A glutamate on a strand of the chemotaxis protein CheW, from Alphaproteobacteria, met the starting nanobody where an arginine and a tyrosine converged on it. All structures and binding outcomes here were predicted from computer models of the interface, and none was measured.

The CheW sequence: MNTDSEQVFNEYVTAMVGGQLFGLPIRRVQDVFLPDRLTKVPLASPEIGGLINLRGRIVTLVDLAYRLGLSRRSETSMAIGVELAGESYGLLIDSVGEVMNLDAAALERNPINLDPRLAAVSSGIYRLEEQLLLVLDVDRVLAIDTSAAAA

The starting nanobody: QVQLVESGGGSVQAGGSLRLSCAASGSTSILKRMGWFRQAPGKEREGVAALIISSGSTYYANSVKGRFTVSLDNAKNTVYLQMNSLKPEDTALYYCAASLVPSRRVGYARLYAYWGQGTQVTVSA

Folding the sequences together gives this model.
């Protein structure tokens, strides 16, 4: 249903990954941190960037660029903390942007030609002045990390 | 690896003024936002004021607008909260906090990665 008479705003933590701008719904974001002391996990799926101990919590780092078929970075990056089913994850990103407050009525469906990996985790787009912002569905990103169980 | 140390708290009568300071040390170049929060006994922590470091833009809770002013001294990595026309309702433990994420409103404590220990402000009637 599309009701044009009310202005409803959605808030997003924004992030750059592989040259693409994403928005993460702010309610899904636990924190933003700089990963350190990363422990590699042998035999893990390629998108698992490692584990860290963040103030006593074990956080699984997800290489979001690799997951989405974007340019990979080899350096430690920033991470956005999220949770699914009681488990803590850190989505590795190139940089964090500002929190944006965007009009829900301006949200558009994914473009027809959007890369299938992006389309699988995008809830829609916003057209900004210089670029598109893809709204990331955190559950789908993390479900795809466990896709062997979901397939 | 950022440490925040508040100072300047104390007791004052209603109508008085106090100035809080928050000195930041360590890897401060990563910080994008400084904020002040407060927590009265038995109440939830609330955002009071915030400043975006790159632009100097400031934001305030409605309850303190016109009375409180947040400012930054970049040379000293120190954020100030000037509190004027204080009321008994302003009595609380005041925290300085710093975030890697710029945001254009007060609140969102979970987006602040670094916190001070707090400084007590008590306003008597």

Numbering runs sequentially along each chain and follows no antibody scheme. The glutamate was CheW's Glu11, and the rest of the site lay mostly on strands, including the stretches from Gln30 to Phe33 and from Val96 to Val99. The nanobody reached it almost entirely through its CDR3 loop. Each trial was made on the best design so far, called the baseline, and compared with it.

## Trial 1: R105K

The nanobody's Arg105, in CDR3, formed a salt bridge with CheW's Glu11. With lysine in its place, predicted binding was essentially unchanged, and arginine stayed. Lys105 made the same bridge, suggesting that either positive side chain could serve.

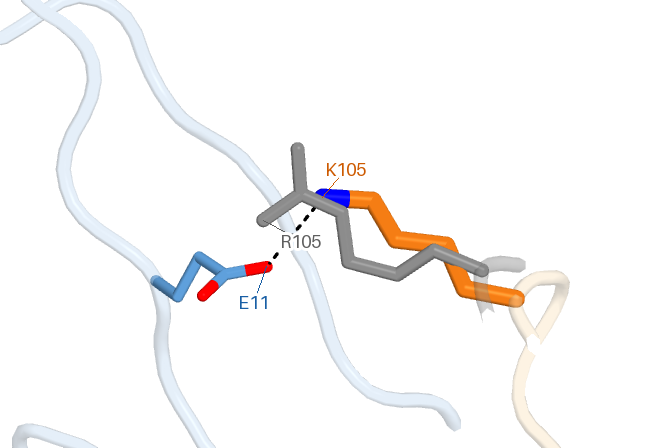
R105K beside CheW's Glu11, with the old side chain in gray, the new one in orange and the target in blue. In every panel, a dashed line is a polar contact in that particular model; some don't hold up in repeat predictions, and the text doesn't count them.

## Trial 2: L100V

Leu100 in CDR3 rested against a hydrophobic patch formed by CheW's Val32, Phe33 and Met78. Shortening it to valine made predicted binding much weaker. Val100 touched the target's Val32, Met78 and Val96 but missed Phe33, and the nanobody's Ser103 lost contact with CheW's Val99. Leucine's reach probably mattered more than the contacts gained elsewhere, with the target's Asp36 and Arg55.

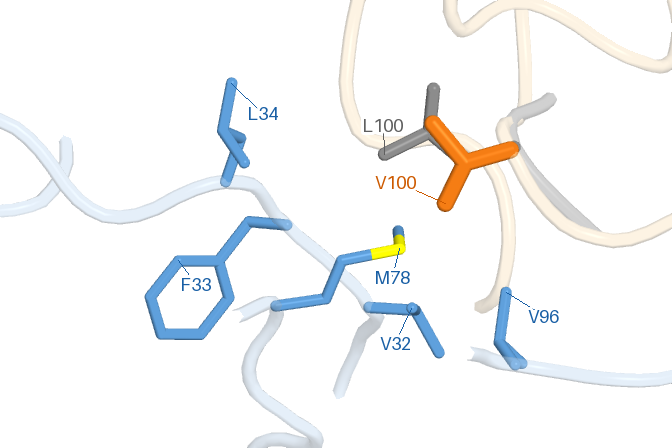
L100V among CheW's Val32, Phe33, Met78 and Val96.

## Trial 3: V101Y

The next CDR3 residue, Val101, lay against CheW's Val32 and Val96. Predicted binding was far weaker with tyrosine there. The variant could not be placed reliably on the target, so its contacts were unknown, but the ring may have been too large for the space.

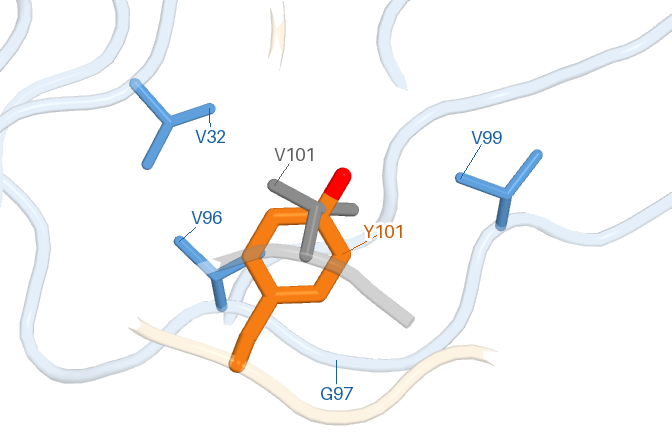
V101Y with CheW's Val32, Val96, Gly97 and Val99.

## Trial 4: V101I

Isoleucine added just one carbon to the nanobody's Val101, where it met CheW's Val32 and Val96. The result was weaker predicted binding. Ile101 kept those partners, but the nanobody's Pro102 lost its backbone hydrogen bond to the target's Val99, and Ser103 slipped off that residue too. The added bulk seems to have nudged the loop away from the strand.

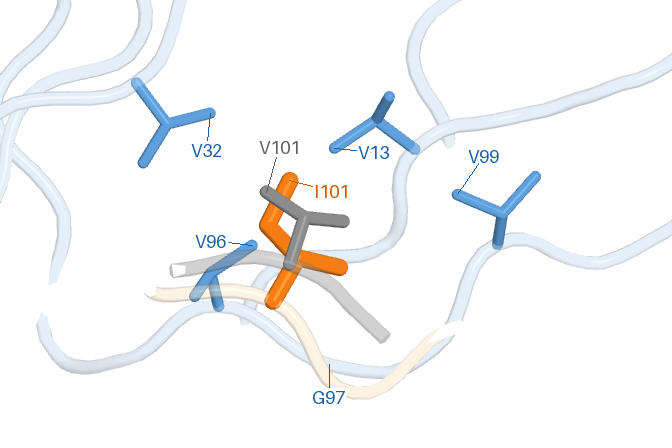
V101I near CheW's Val13, Val32, Val96 and Val99.

## Trial 5: Y108V

Tyr108 in CDR3 hydrogen-bonded to CheW's Glu11 and leaned against both it and Ile26. A change to valine weakened predicted binding sharply. Val108 only grazed Ile26, presumably being too short to fill the space, and it had no hydroxyl to offer the glutamate.

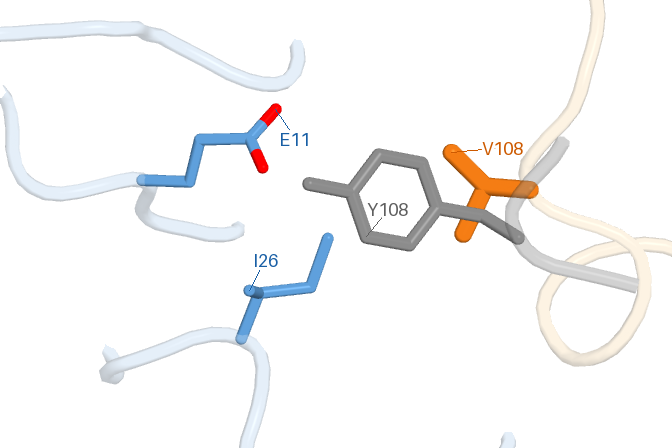
Y108V beside CheW's Glu11 and Ile26.

## Trial 6: S103T+R105Y+A113H

Three CDR3 residues changed together: Ser103, which touched CheW's Val99; Arg105, which paired with its Glu11; and Ala113, which brushed its Val32. Predicted binding became much weaker, and no dependable model of the complex emerged. Removing the salt bridge may have contributed, but the effects of the three changes could not be separated.

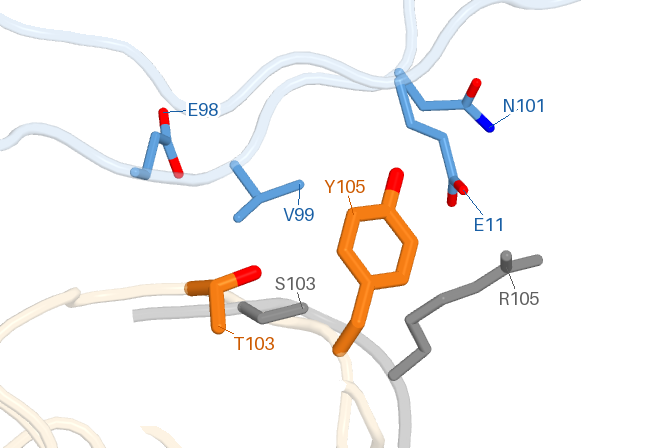
S103T and R105Y with CheW's Glu11, Glu98, Val99 and Asn101.

## Trial 7: R110D

Arg110 in CDR3 donated hydrogen bonds to the backbone of CheW's Ile26 and Val29. Reversing its charge gave weaker predicted binding. Asp110 made only faint contact with the target's Val29, Gln30 and Asp31. The likely reason was that a short, negative side chain cannot donate hydrogen bonds to backbone carbonyls.

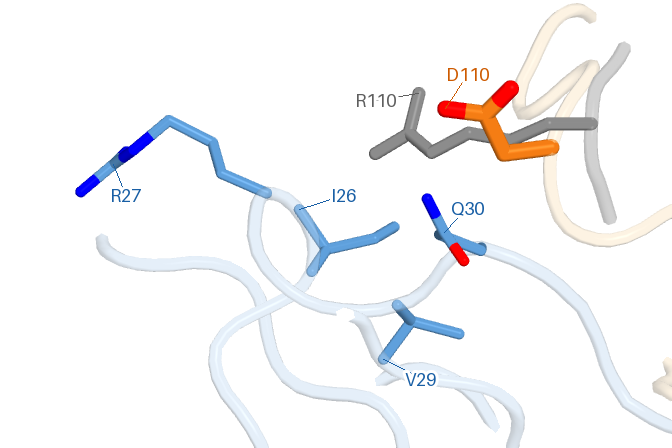
R110D next to CheW's Ile26, Arg27, Val29 and Gln30.

## Trial 8: L100W

Tryptophan replaced the nanobody's Leu100 on CheW's Val32, Phe33 and Met78. Predicted binding came out weaker. Trp100 kept all of those contacts and added the target's Leu34, so the contacts alone did not explain the loss. Perhaps the rigid ring fitted the patch less comfortably.

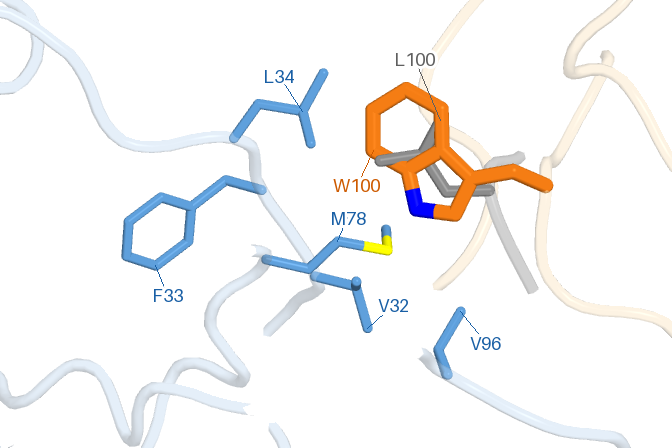
L100W among CheW's Val32, Phe33, Leu34 and Met78.

## Trial 9: L100A

Alanine removed most of the Leu100 side chain that the nanobody laid on CheW's Val32, Phe33 and Met78. This left predicted binding far weaker. Ala100 merely skimmed the target's Val32, Met78 and Val96, probably leaving the patch poorly covered. A new contact between the nanobody's Leu111 and CheW's Val29 did not make up for it.

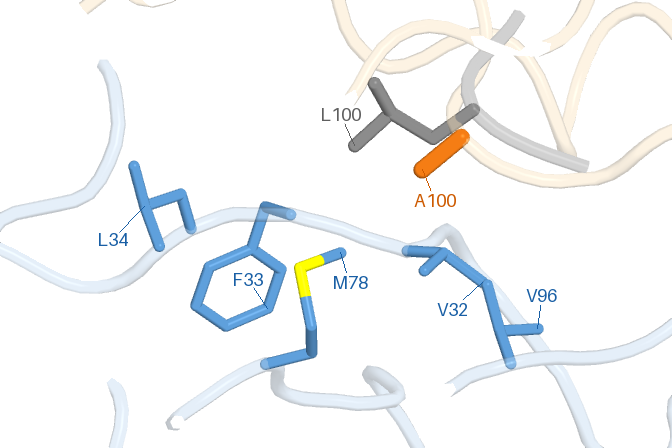
L100A with CheW's Val32, Phe33, Met78 and Val96.

## Trial 10: R104Y

Arg104 in CDR3 formed a salt bridge with CheW's Glu98. Tyrosine made predicted binding stronger, and R104Y entered the baseline. Tyr104 hydrogen-bonded to the target's Glu11 and rested against its Asn101. An exposed salt bridge often contributes little because water competes for both charges, so a ring able to pack and hydrogen-bond may have been worth more.

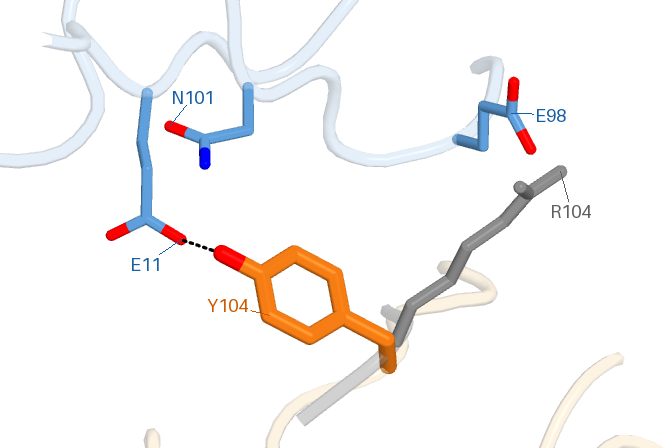
R104Y with CheW's Glu11, Glu98 and Asn101.

## Trial 11: Y108I

In the new baseline, the nanobody's Tyr108 still hydrogen-bonded to CheW's Glu11 and touched its Ile26. Predicted binding weakened when isoleucine took over. Like valine before it, Ile108 kept only a glancing contact with Ile26, suggesting that hydrophobicity could not replace tyrosine's length and hydroxyl.

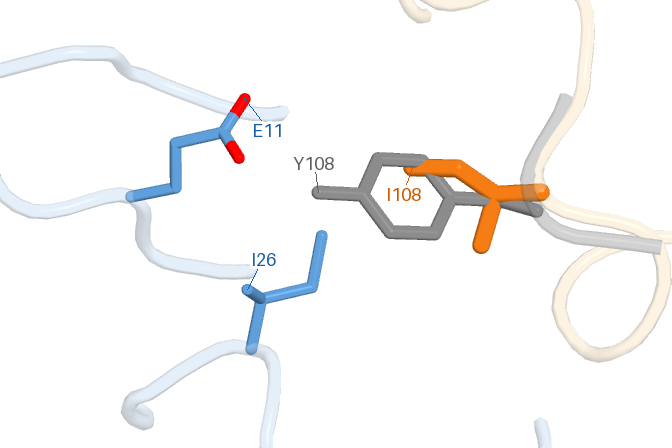
Y108I beside CheW's Glu11 and Ile26.

## Trial 12: R33T+I53T+P102I

The nanobody's Arg33 in CDR1 and Ile53 in CDR2 had no consistent contact with CheW. Pro102 in CDR3 lay against the target's Gly97 and Glu98 and shared a backbone hydrogen bond with its Val99. Together, the changes strengthened predicted binding, and all three were carried forward.

Neither threonine engaged the target steadily. Ile102 formed backbone hydrogen bonds with CheW's Gly97 as well as Val99, and touched Glu98. That glutamate also gained packing from the nanobody's Val101 and Tyr104, plus a hydrogen bond from the tyrosine. Proline lacks a backbone NH, so replacing it plausibly allowed fuller pairing with the target strand, although no variant tested P102I alone.

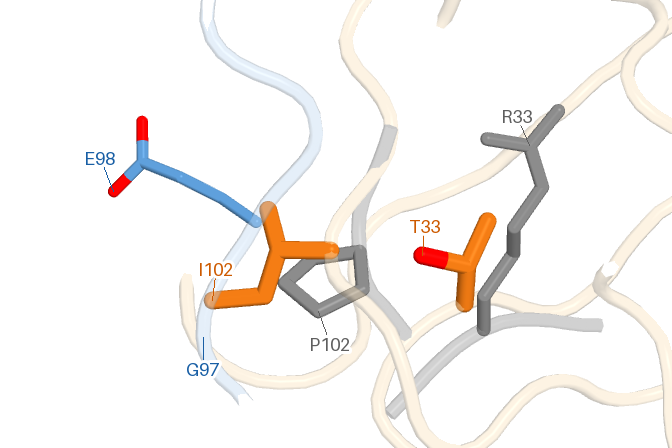
P102I and R33T, shown with CheW's Gly97 and Glu98.

## Trial 13: L100T

The nanobody's Leu100, still seated on CheW's Val32, Phe33 and Met78, became threonine. Predicted binding was much weaker, and the modelled arrangement was too uncertain to read contacts from. A short, polar side chain was probably a poor match for this greasy patch.

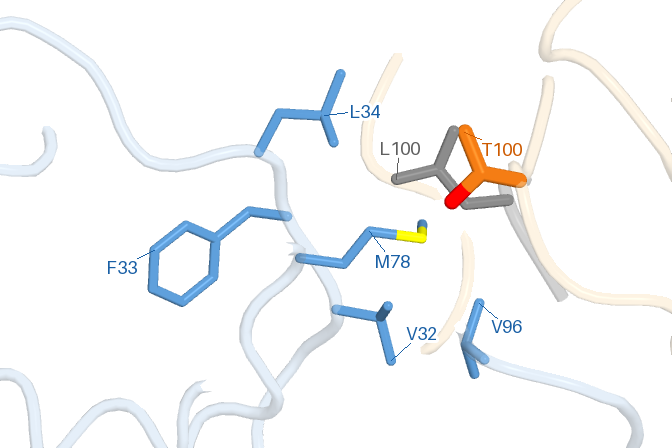
L100T laid onto the baseline's pose, with CheW's Val32, Phe33 and Met78.

## Trial 14: I102Y

The nanobody's Ile102 paired through its backbone with CheW's Gly97 and Val99 while touching Glu98. Tyrosine here produced far weaker predicted binding. Yet Tyr102 made the same hydrogen bonds and the same packing contact, which left the loss unexplained.

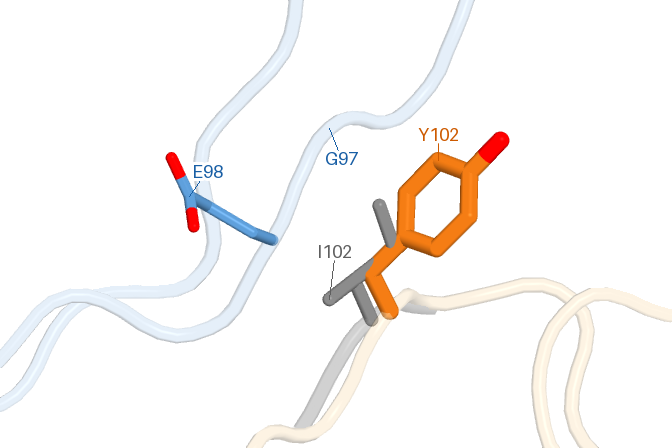
I102Y beside CheW's Gly97 and Glu98.

## Trial 15: Y104W

The nanobody's Tyr104 lay against CheW's Glu98 and hydrogen-bonded to it. Enlarging it to tryptophan weakened predicted binding greatly. No trustworthy placement was found for the variant, but the broader ring may have fitted badly, and it lacked tyrosine's hydroxyl.

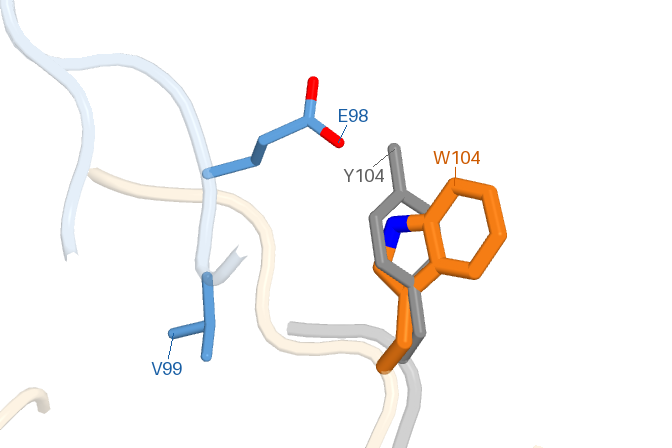
Y104W overlaid on the baseline's pose, with CheW's Glu98 and Val99.

## Trial 16: R110S

The nanobody's Arg110 hydrogen-bonded to the backbone of CheW's Ile26 and Val29, and by now also touched Gln30. With serine, predicted binding was much weaker and the position of the nanobody became uncertain. Serine can donate a hydrogen bond but was probably too short to reach. Because it is neutral, the earlier loss with aspartate seemed to involve more than negative charge.

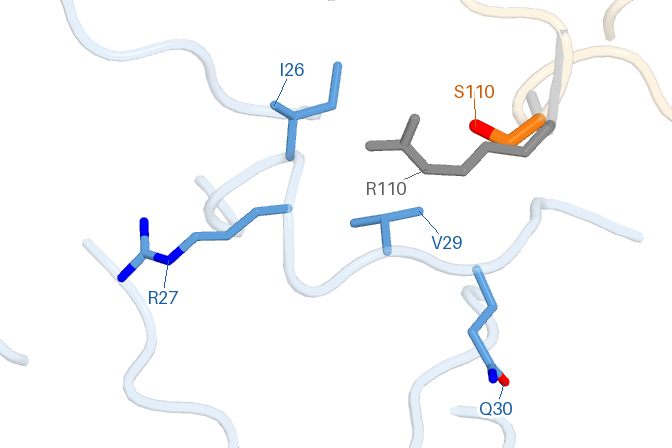
R110S placed on the baseline's pose, with CheW's Ile26, Arg27, Val29 and Gln30.

## Trial 17: S103L

Ser103 in CDR3 made only light contact with CheW's Val99 in this baseline. Leucine gave stronger predicted binding and was kept. Leu103 settled against Val99, probably burying hydrophobic surface that the small, polar serine had left exposed.

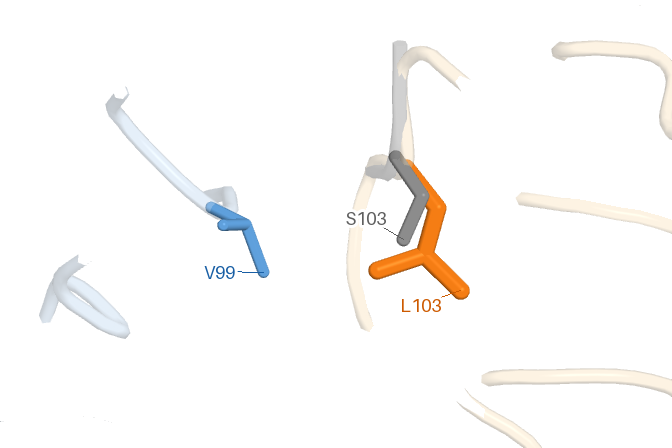
S103L beside CheW's Val99.

## What CheW wants from a binder

The best design carried R33T+I53T+P102I+S103L+R104Y. Its predicted binding was far stronger than that of the starting nanobody, and its interface was modelled with confidence.

The final sequence: QVQLVESGGGSVQAGGSLRLSCAASGSTSILKTMGWFRQAPGKEREGVAALITSSGSTYYANSVKGRFTVSLDNAKNTVYLQMNSLKPEDTALYYCAASLVILYRVGYARLYAYWGQGTQVTVSA

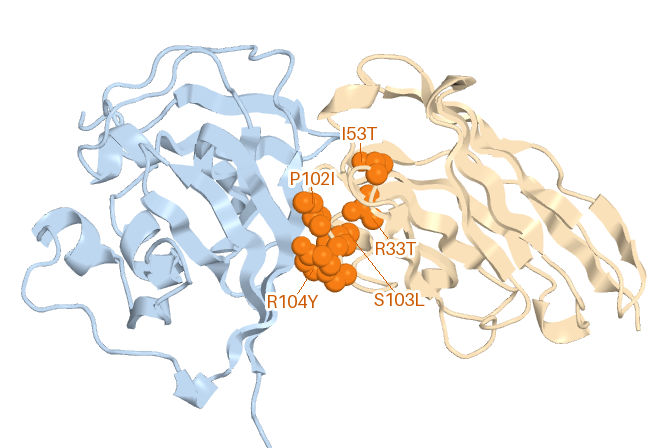
The final complex, with CheW in pale blue, the nanobody in pale orange and the side chains that differ from the start as orange spheres.

The predictions favored a CDR3 that laid closely sized hydrophobic side chains along CheW's strands. Leucine at binder position 100 suited the target's Val32, Phe33 and Met78, valine at 101 fitted against its Val32 and Val96, and leucine at 103 covered its Val99. Isoleucine at 102 paired backbone to backbone with the target's Gly97 and Val99, though it arrived alongside two threonines whose contribution remained unknown.

Around that core, the predictions favored long side chains with polar tips. These were tyrosine at binder position 104 for CheW's Glu98, arginine or lysine at 105 and tyrosine at 108 for its Glu11, and arginine at 110 for the backbone of its Ile26 and Val29.

The models argued against shortening binder positions 100, 108 or 110, and against adding even a carbon at 101. They also disfavored tryptophan at 100 or 104 and tyrosine at 101 or 102, even where the larger side chain preserved the existing contacts.